An exposed phenylalanine sits among the strands that form this site on the target, a secretion system C-terminal sorting domain-containing protein from Bacteroidota. Around it lie a tyrosine, small polar side chains and several charges. The binder is a nanobody, numbered sequentially along its chain. All structures and binding outcomes here are computational predictions, and none has been measured by experiment.

Target: MKKFLLSLLGIAMLFQFATAEKPAASSKRVIDIYEQEKVLFSTSDSYSGSITKVEVYTLSWSLLLTQEYSGVYSCSTDVSTLGSGNYIVKVTTTKTSYAERFNL

Starting nanobody: QVQLQESGGGLVQAGGSLRLSCAGSGRLSGVNILAWFRQAPGKEREFVSSIQISNGATVYRDSVKGRFTIARDNAANAVYLQMNSLKPEDTAVYYCAAVILRTRKIYWGQGTQVTVSS

The predicted pose of the binder on its target:
Amino acid sequence: MKKFLLSLLGIAMLFQFATAEKPAASSKRVIDIYEQEKVLFSTSDSYSGSITKVEVYTLSWSLLLTQEYSGVYSCSTDVSTLGSGNYIVKVTTTKTSYAERFNL
Amino acid sequence: QVQLQESGGGLVQAGGSLRLSCAGSGRLSGVNILAWFRQAPGKEREFVSSIQISNGATVYRDSVKGRFTIARDNAANAVYLQMNSLKPEDTAVYYCAAVILRTRKIYWGQGTQVTVSS
Repeated sequence: MKKFLLSLLGIAMLFQFATAEKPAASSKRVIDIYEQEKVLFSTSDSYSGSITKVEVYTLSWSLLLTQEYSGVYSCSTDVSTLGSGNYIVKVTTTKTSYAERFNL
Repeated sequence: QVQLQESGGGLVQAGGSLRLSCAGSGRLSGVNILAWFRQAPGKEREFVSSIQISNGATVYRDSVKGRFTIARDNAANAVYLQMNSLKPEDTAVYYCAAVILRTRKIYWGQGTQVTVSS
């Protein structure tokens, strides 16, 4: 729904979305994401909620890959189909979402 | 330290099955994820499957979904990879891995060769 609404609202919402996805991770939320061996390892905690989805985007917020989870506090996401480059990973939980850049 | 030993590799005809085993020993506390990776000649090591220890949740590389099953035997401190409907493209050295998320450390086994003939 959020991506659909941003698409309907045009390019300005895309720019806002690309810069705004970071703030929710700044305080007590402990969502950790790192890449190793072309796998994204994601963790959360009860304060930040259980993970329901991991998505990977281009830096322009075009969706490249999505993986759903049934409310887990850690997970693995295979990103081996993506080439070398910079990407955005977005983790959605039952309570929030958090996004950051990563490099392959 | 964590020590991992794979077994069960070998030569098999396309369409056949193999079951890989990985036995763990040493300091297994703190391991969050047990995984299988593979590396074919001339290719980079790639993820195959993982199982999360706390809840049994599994993840599979798309190309093996429906053919491979990862399972854990709590009593034996072991993880298995049942590989069915094998294809020549599955030929690789298969590595067991133990992942500790807190330290971002991966411990690797020595690998076991799987060869699928056409």

Initially, binder Ile33 in CDR1 and Val99 and Leu101 in CDR3 surround that phenylalanine, target Phe41. The binder's framework covers target Glu37, Lys38, Val39 and Asp78. Each mutant is built on, and compared with, the current lead, the best design so far.

## Tyrosine in CDR3

What does p.Leu101Tyr do? The mutant ranks lower. Binder Leu101 rests against target Tyr34, Phe41 and Thr43, and tyrosine keeps these neighbors while adding Ser74. The extra reach does not pay, perhaps because a rigid ring fits this patch less comfortably.

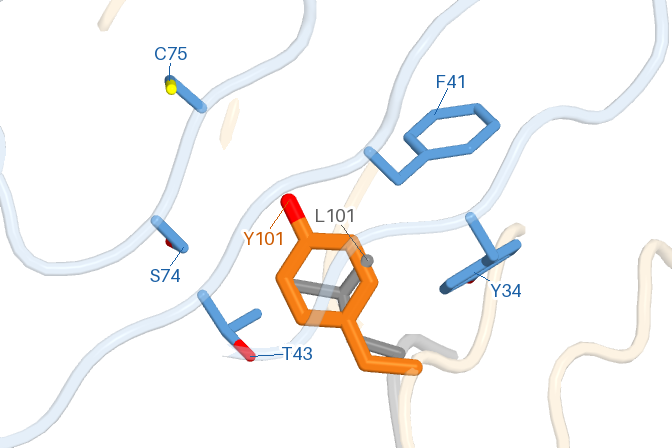
p.Leu101Tyr near target Tyr34, Phe41 and Thr43, with the old side chain gray, the new one orange and target residues blue. Each close-up shows one of several predicted models, with close polar atoms joined by dashes; the text follows the consensus of the predictions, so the two can differ.

## Tryptophan at 104

How does p.Arg104Trp fare? It is expected to be a far weaker binder. In CDR3, Arg104 forms a salt bridge with target Asp32 and lies against Tyr34. The mutant has no reliable placement, plausibly because tryptophan adds bulk while removing the positive charge.

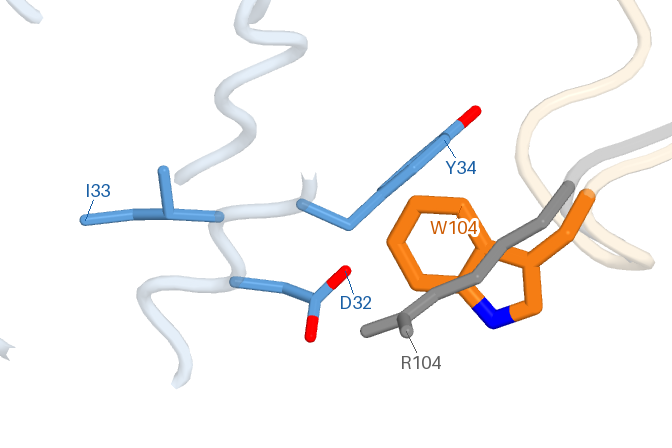
p.Arg104Trp overlaid on the earlier pose, near target Asp32 and Tyr34.

## Histidine and leucine

What follows from p.Ile33His + p.Arg104Leu? The pair is computed to be very unfavorable, and the nanobody's position on the target is uncertain. Histidine puts a polar ring where isoleucine meets target Phe41, while leucine cannot pair with target Asp32. Either could be responsible.

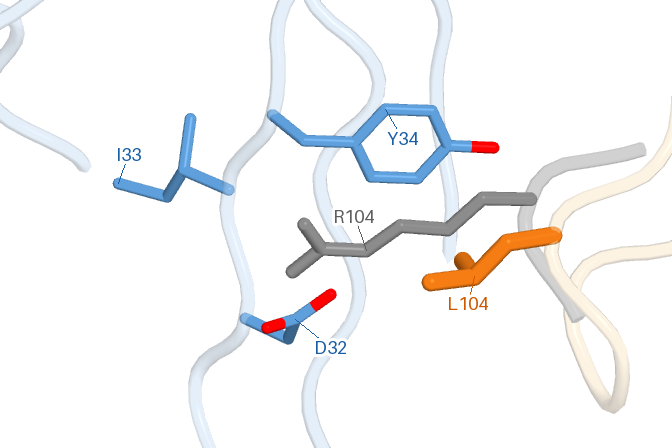
p.Arg104Leu overlaid on the earlier pose, near target Asp32 and Tyr34.

## Two CDR3 positions

Where does p.Leu101Trp + p.Arg104Lys land? It ranks far lower, without a dependable pose. Lysine keeps the charge but lacks arginine's flat, branched tip for engaging target Asp32 and Tyr34. Tryptophan may also crowd target Phe41, so lysine cannot be judged separately.

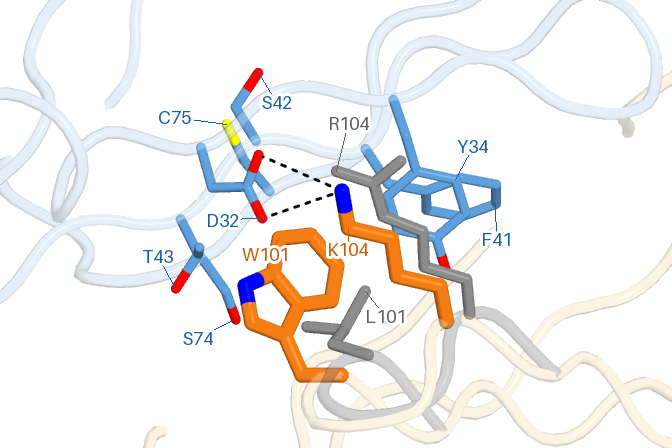
p.Leu101Trp + p.Arg104Lys near target Asp32, Tyr34 and Phe41.

## Valine and methionine

What comes of p.Gln52Val + p.Leu101Met? This mutant is predicted to bind more tightly and becomes the current lead. In CDR2, valine gives up glutamine's hydrogen bond to target Ser74. Methionine leaves target Tyr34, keeps Phe41 and Thr43, and reaches Ser42 and Ser74.

As the pose shifts, binder Ile33 gains target Cys75 and binder Ile106 gains Phe41. Methionine's flexibility may help, but neither mutation is tested alone.

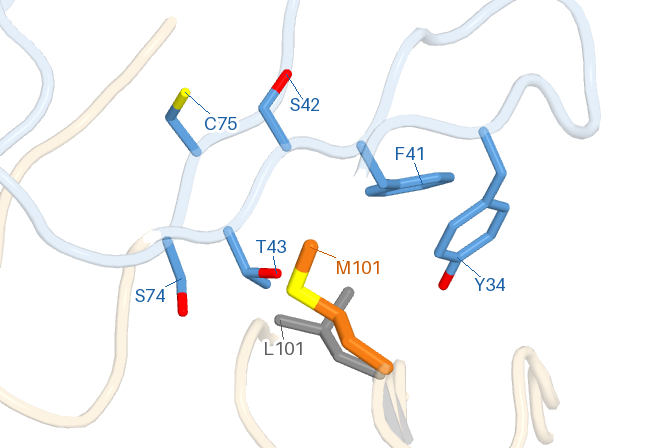
p.Leu101Met near target Phe41, Ser42, Thr43 and Ser74.

## Neighbors in CDR3

How does p.Ile100Leu + p.Met101Tyr compare? It is expected to be a weaker binder. Either side chain at 100 only grazes target Tyr34. In a shifted pose, Tyr101 loses target Ser42 but hydrogen-bonds to the Cys75 backbone. The result echoes the earlier tyrosine, although leucine may contribute.

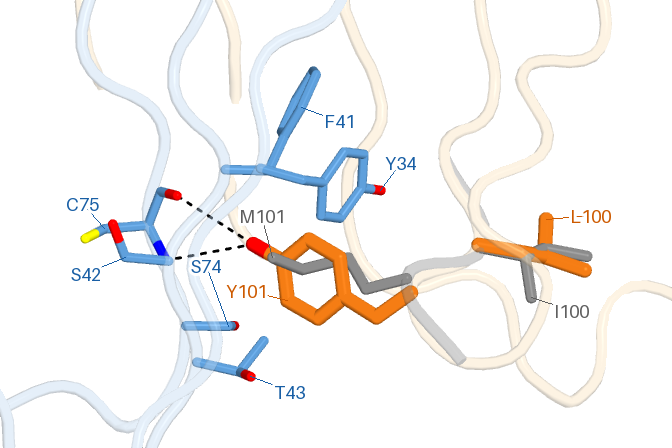
p.Ile100Leu + p.Met101Tyr near target Tyr34, Phe41 and Cys75.

## Arginines and phenylalanine

What about p.Asn32Arg + p.Met101Arg + p.Ile106Phe? The combination ranks far lower and cannot be placed reliably. Binder Asn32 only brushes target Ser74, but Met101 and Ile106 both lean on target Phe41. Charge or bulk there could disrupt packing, though no single cause is established.

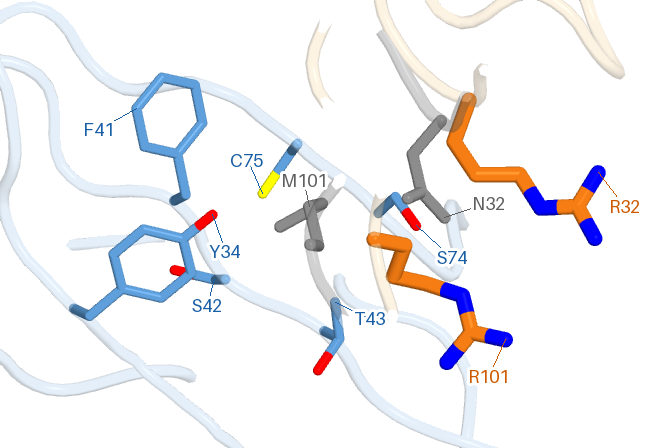
p.Asn32Arg + p.Met101Arg overlaid on the earlier pose, near target Phe41 and Ser74.

## Lysine and aspartate

What is the effect of p.Ser50Lys + p.Val99Asp? It is computed to be strongly unfavorable, leaving the pose unresolved. Ser50 in CDR2 hydrogen-bonds to target Ser76, and Val99 touches target Phe41. Both replacements risk burying an unpaired charge.

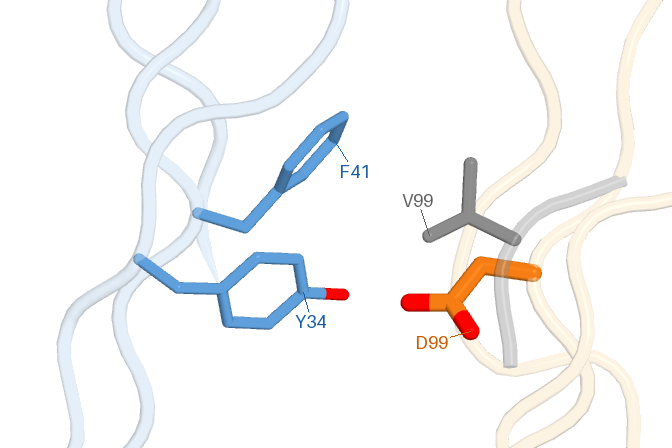
p.Val99Asp overlaid on the earlier pose, near target Tyr34 and Phe41.

## Glutamine and valine

Where does p.Val52Gln + p.Ile100Val stand? It ranks lower. Glutamine restores the hydrogen bond and packing with target Ser74, while position 100 still only skims target Tyr34. These contacts do not explain the decline.

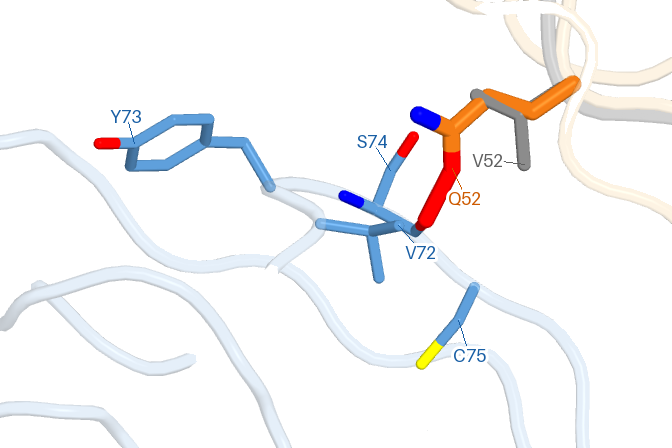
p.Val52Gln near target Val72, Tyr73 and Ser74.

## A CDR1 pair

How does p.Asn32Val + p.Ile33Thr perform? It is predicted to bind much more weakly. Val32 stays peripheral, while Thr33 loses isoleucine's close contact with target Phe41 and Cys75. The pose shifts, taking binder Met101 from target Ser42 toward Asp32. Lost hydrophobic packing is a plausible cause, though the mutations are not separated.

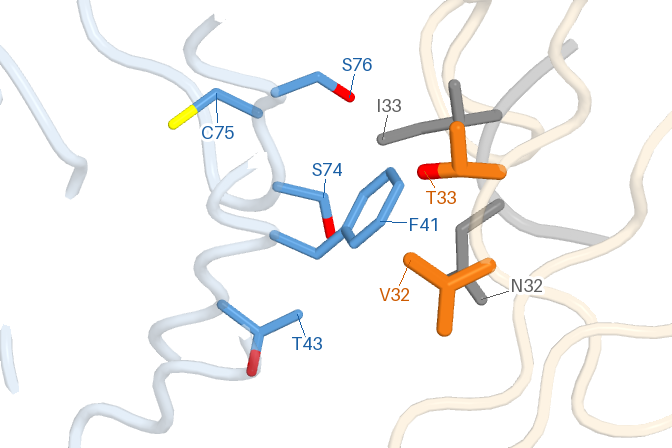
p.Asn32Val + p.Ile33Thr near target Phe41, Ser74 and Cys75.

## Tyrosine in CDR2

What happens with p.Ser50Tyr? The mutant ranks far lower, with no trustworthy pose. Serine's short side chain hydrogen-bonds to target Ser76. Tyrosine carries its hydroxyl much farther out, on a ring that probably lacks room.

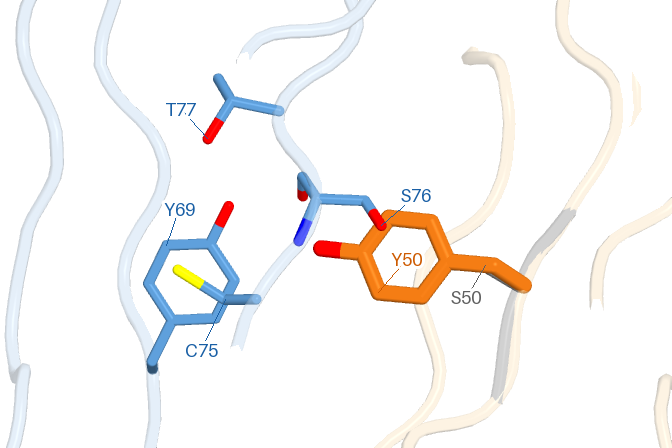
p.Ser50Tyr overlaid on the earlier pose, near target Tyr69 and Ser76.

## Alanine in CDR1

How does p.Ile33Ala turn out? It is expected to be a much weaker binder. Alanine still meets target Phe41 but loses Cys75, and the nanobody sits differently. This single change suggests that isoleucine's hydrophobic bulk helps seat the binder.

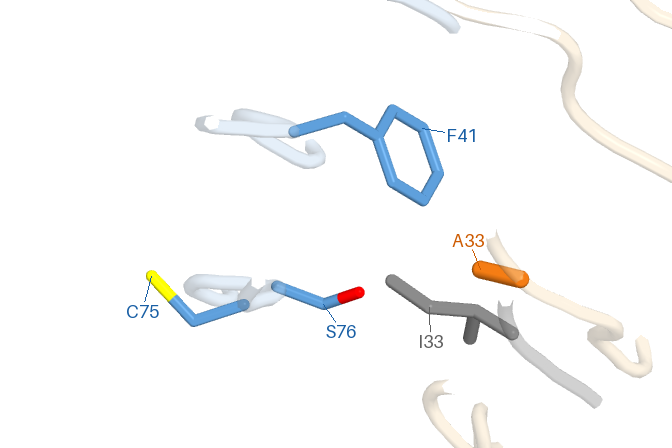
p.Ile33Ala near target Phe41, Cys75 and Ser76.

## Glutamate at 52

What does p.Val52Glu bring? It ranks higher and is carried forward. Valine scarcely reaches target Ser74, whereas glutamate lies against it and forms a hydrogen bond. Binder Met101 also trades target Ser42 for Tyr34. A carboxylate may suit the serine hydroxyl, but hydrogen bonding alone is an incomplete explanation, since glutamine offers it too.

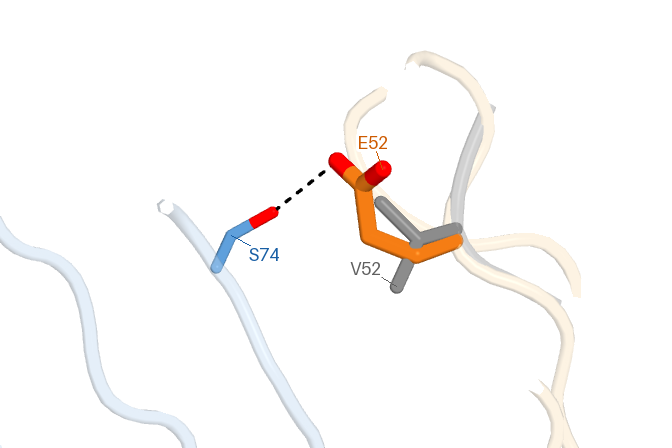
p.Val52Glu beside target Ser74.

## Proline and arginine

How does p.Ile53Pro + p.Lys105Arg measure up? It ranks about the same, so the current lead stays. Position 53 in CDR2 remains clear of the target, and Arg105 in CDR3 just grazes target Tyr34. Binder Glu52 loses its hydrogen bond to target Ser74, perhaps offset by new contacts such as binder Asn32 with target Thr43.

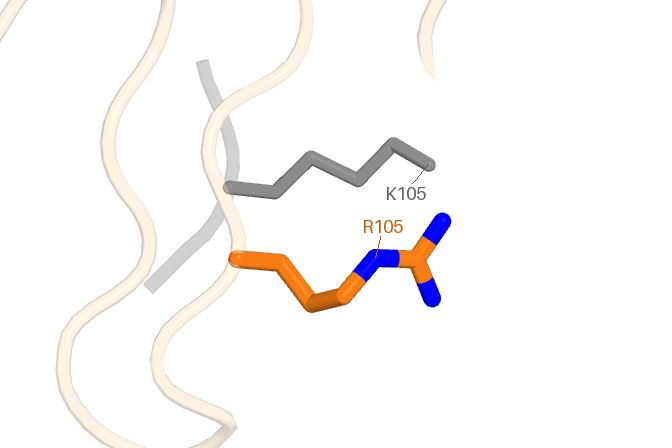
p.Lys105Arg, with no target residue close enough to be drawn.

## Small polar residues

What results from p.Ser29Asp + p.Asn55Ser + p.Ala57Ser? The trio is computed to be favorable and becomes the current lead. Position 29 in CDR1 stays off the target. In CDR2, Ser55 loses a faint contact with target Gly71, and Ser57 gains one with target Tyr69.

Elsewhere, binder Asn32 settles against target Ser74, and binder Ile33 exchanges target Phe41 for Ser76. The benefit may be indirect and cannot be assigned to one mutation.

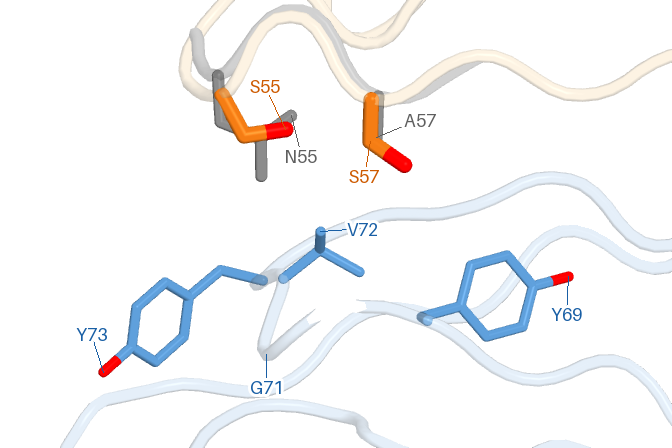
p.Asn55Ser + p.Ala57Ser near target Tyr69, Gly71 and Val72.

## Aspartate and glycine

What does p.Glu52Asp + p.Val59Gly yield? It is predicted to bind far more weakly. Aspartate keeps the hydrogen bond to target Ser74, but binder Asn32 and Met101 lose that serine. Glycine removes valine's light contacts with target Gln67, Tyr69 and Ser76. Either the shorter acid or a looser CDR2 backbone could be the cause.

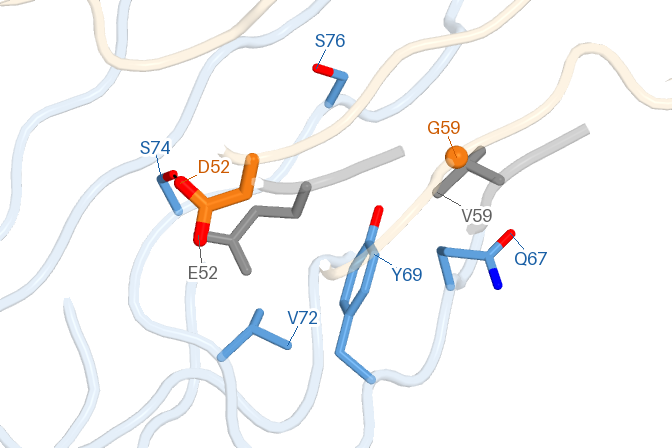
p.Glu52Asp + p.Val59Gly near target Tyr69, Ser74 and Ser76.

## What the target asks of a binder

The best design carries p.Ser29Asp + p.Gln52Glu + p.Asn55Ser + p.Ala57Ser + p.Leu101Met. It ranks far higher than the start, with a confidently modeled interface.

Final nanobody: QVQLQESGGGLVQAGGSLRLSCAGSGRLDGVNILAWFRQAPGKEREFVSSIEISSGSTVYRDSVKGRFTIARDNAANAVYLQMNSLKPEDTAVYYCAAVIMRTRKIYWGQGTQVTVSS

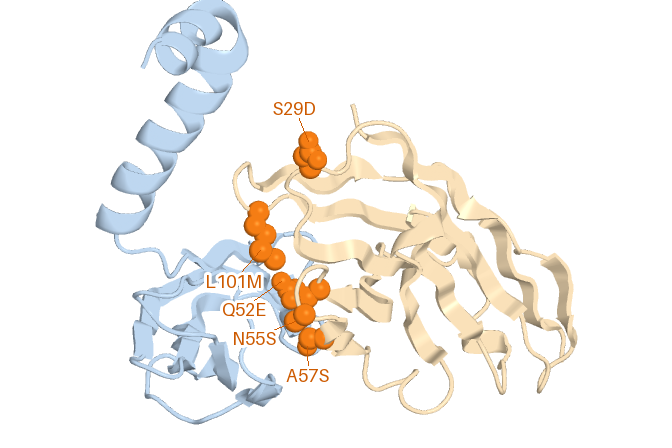
The final complex, with the target pale blue, the binder pale orange and side chains that differ from the start as orange spheres.

The predictions favor nonpolar side chains around target Phe41, supplied by binder Val99, flexible Met101 and Ile106, with Ile33 against target Cys75 and Ser76. They favor arginine at binder 104 for target Asp32 and Tyr34, a small serine at 50 for target Ser76, and glutamate over valine at 52 for target Ser74.

The framework, never mutated here, completes the interface. Binder Glu44, Arg45 and Arg61 form salt bridges with target Lys38, Glu37 and Asp78, respectively, while binder Phe37, Phe47 and Trp108 add aromatic packing.

Single mutations argue against aromatic rings at binder positions 50, 101 and 104, and against shrinking Ile33. Combined mutations argue, less firmly, against placing charges beside target Phe41 and against shortening binder Glu52 and Val59 together.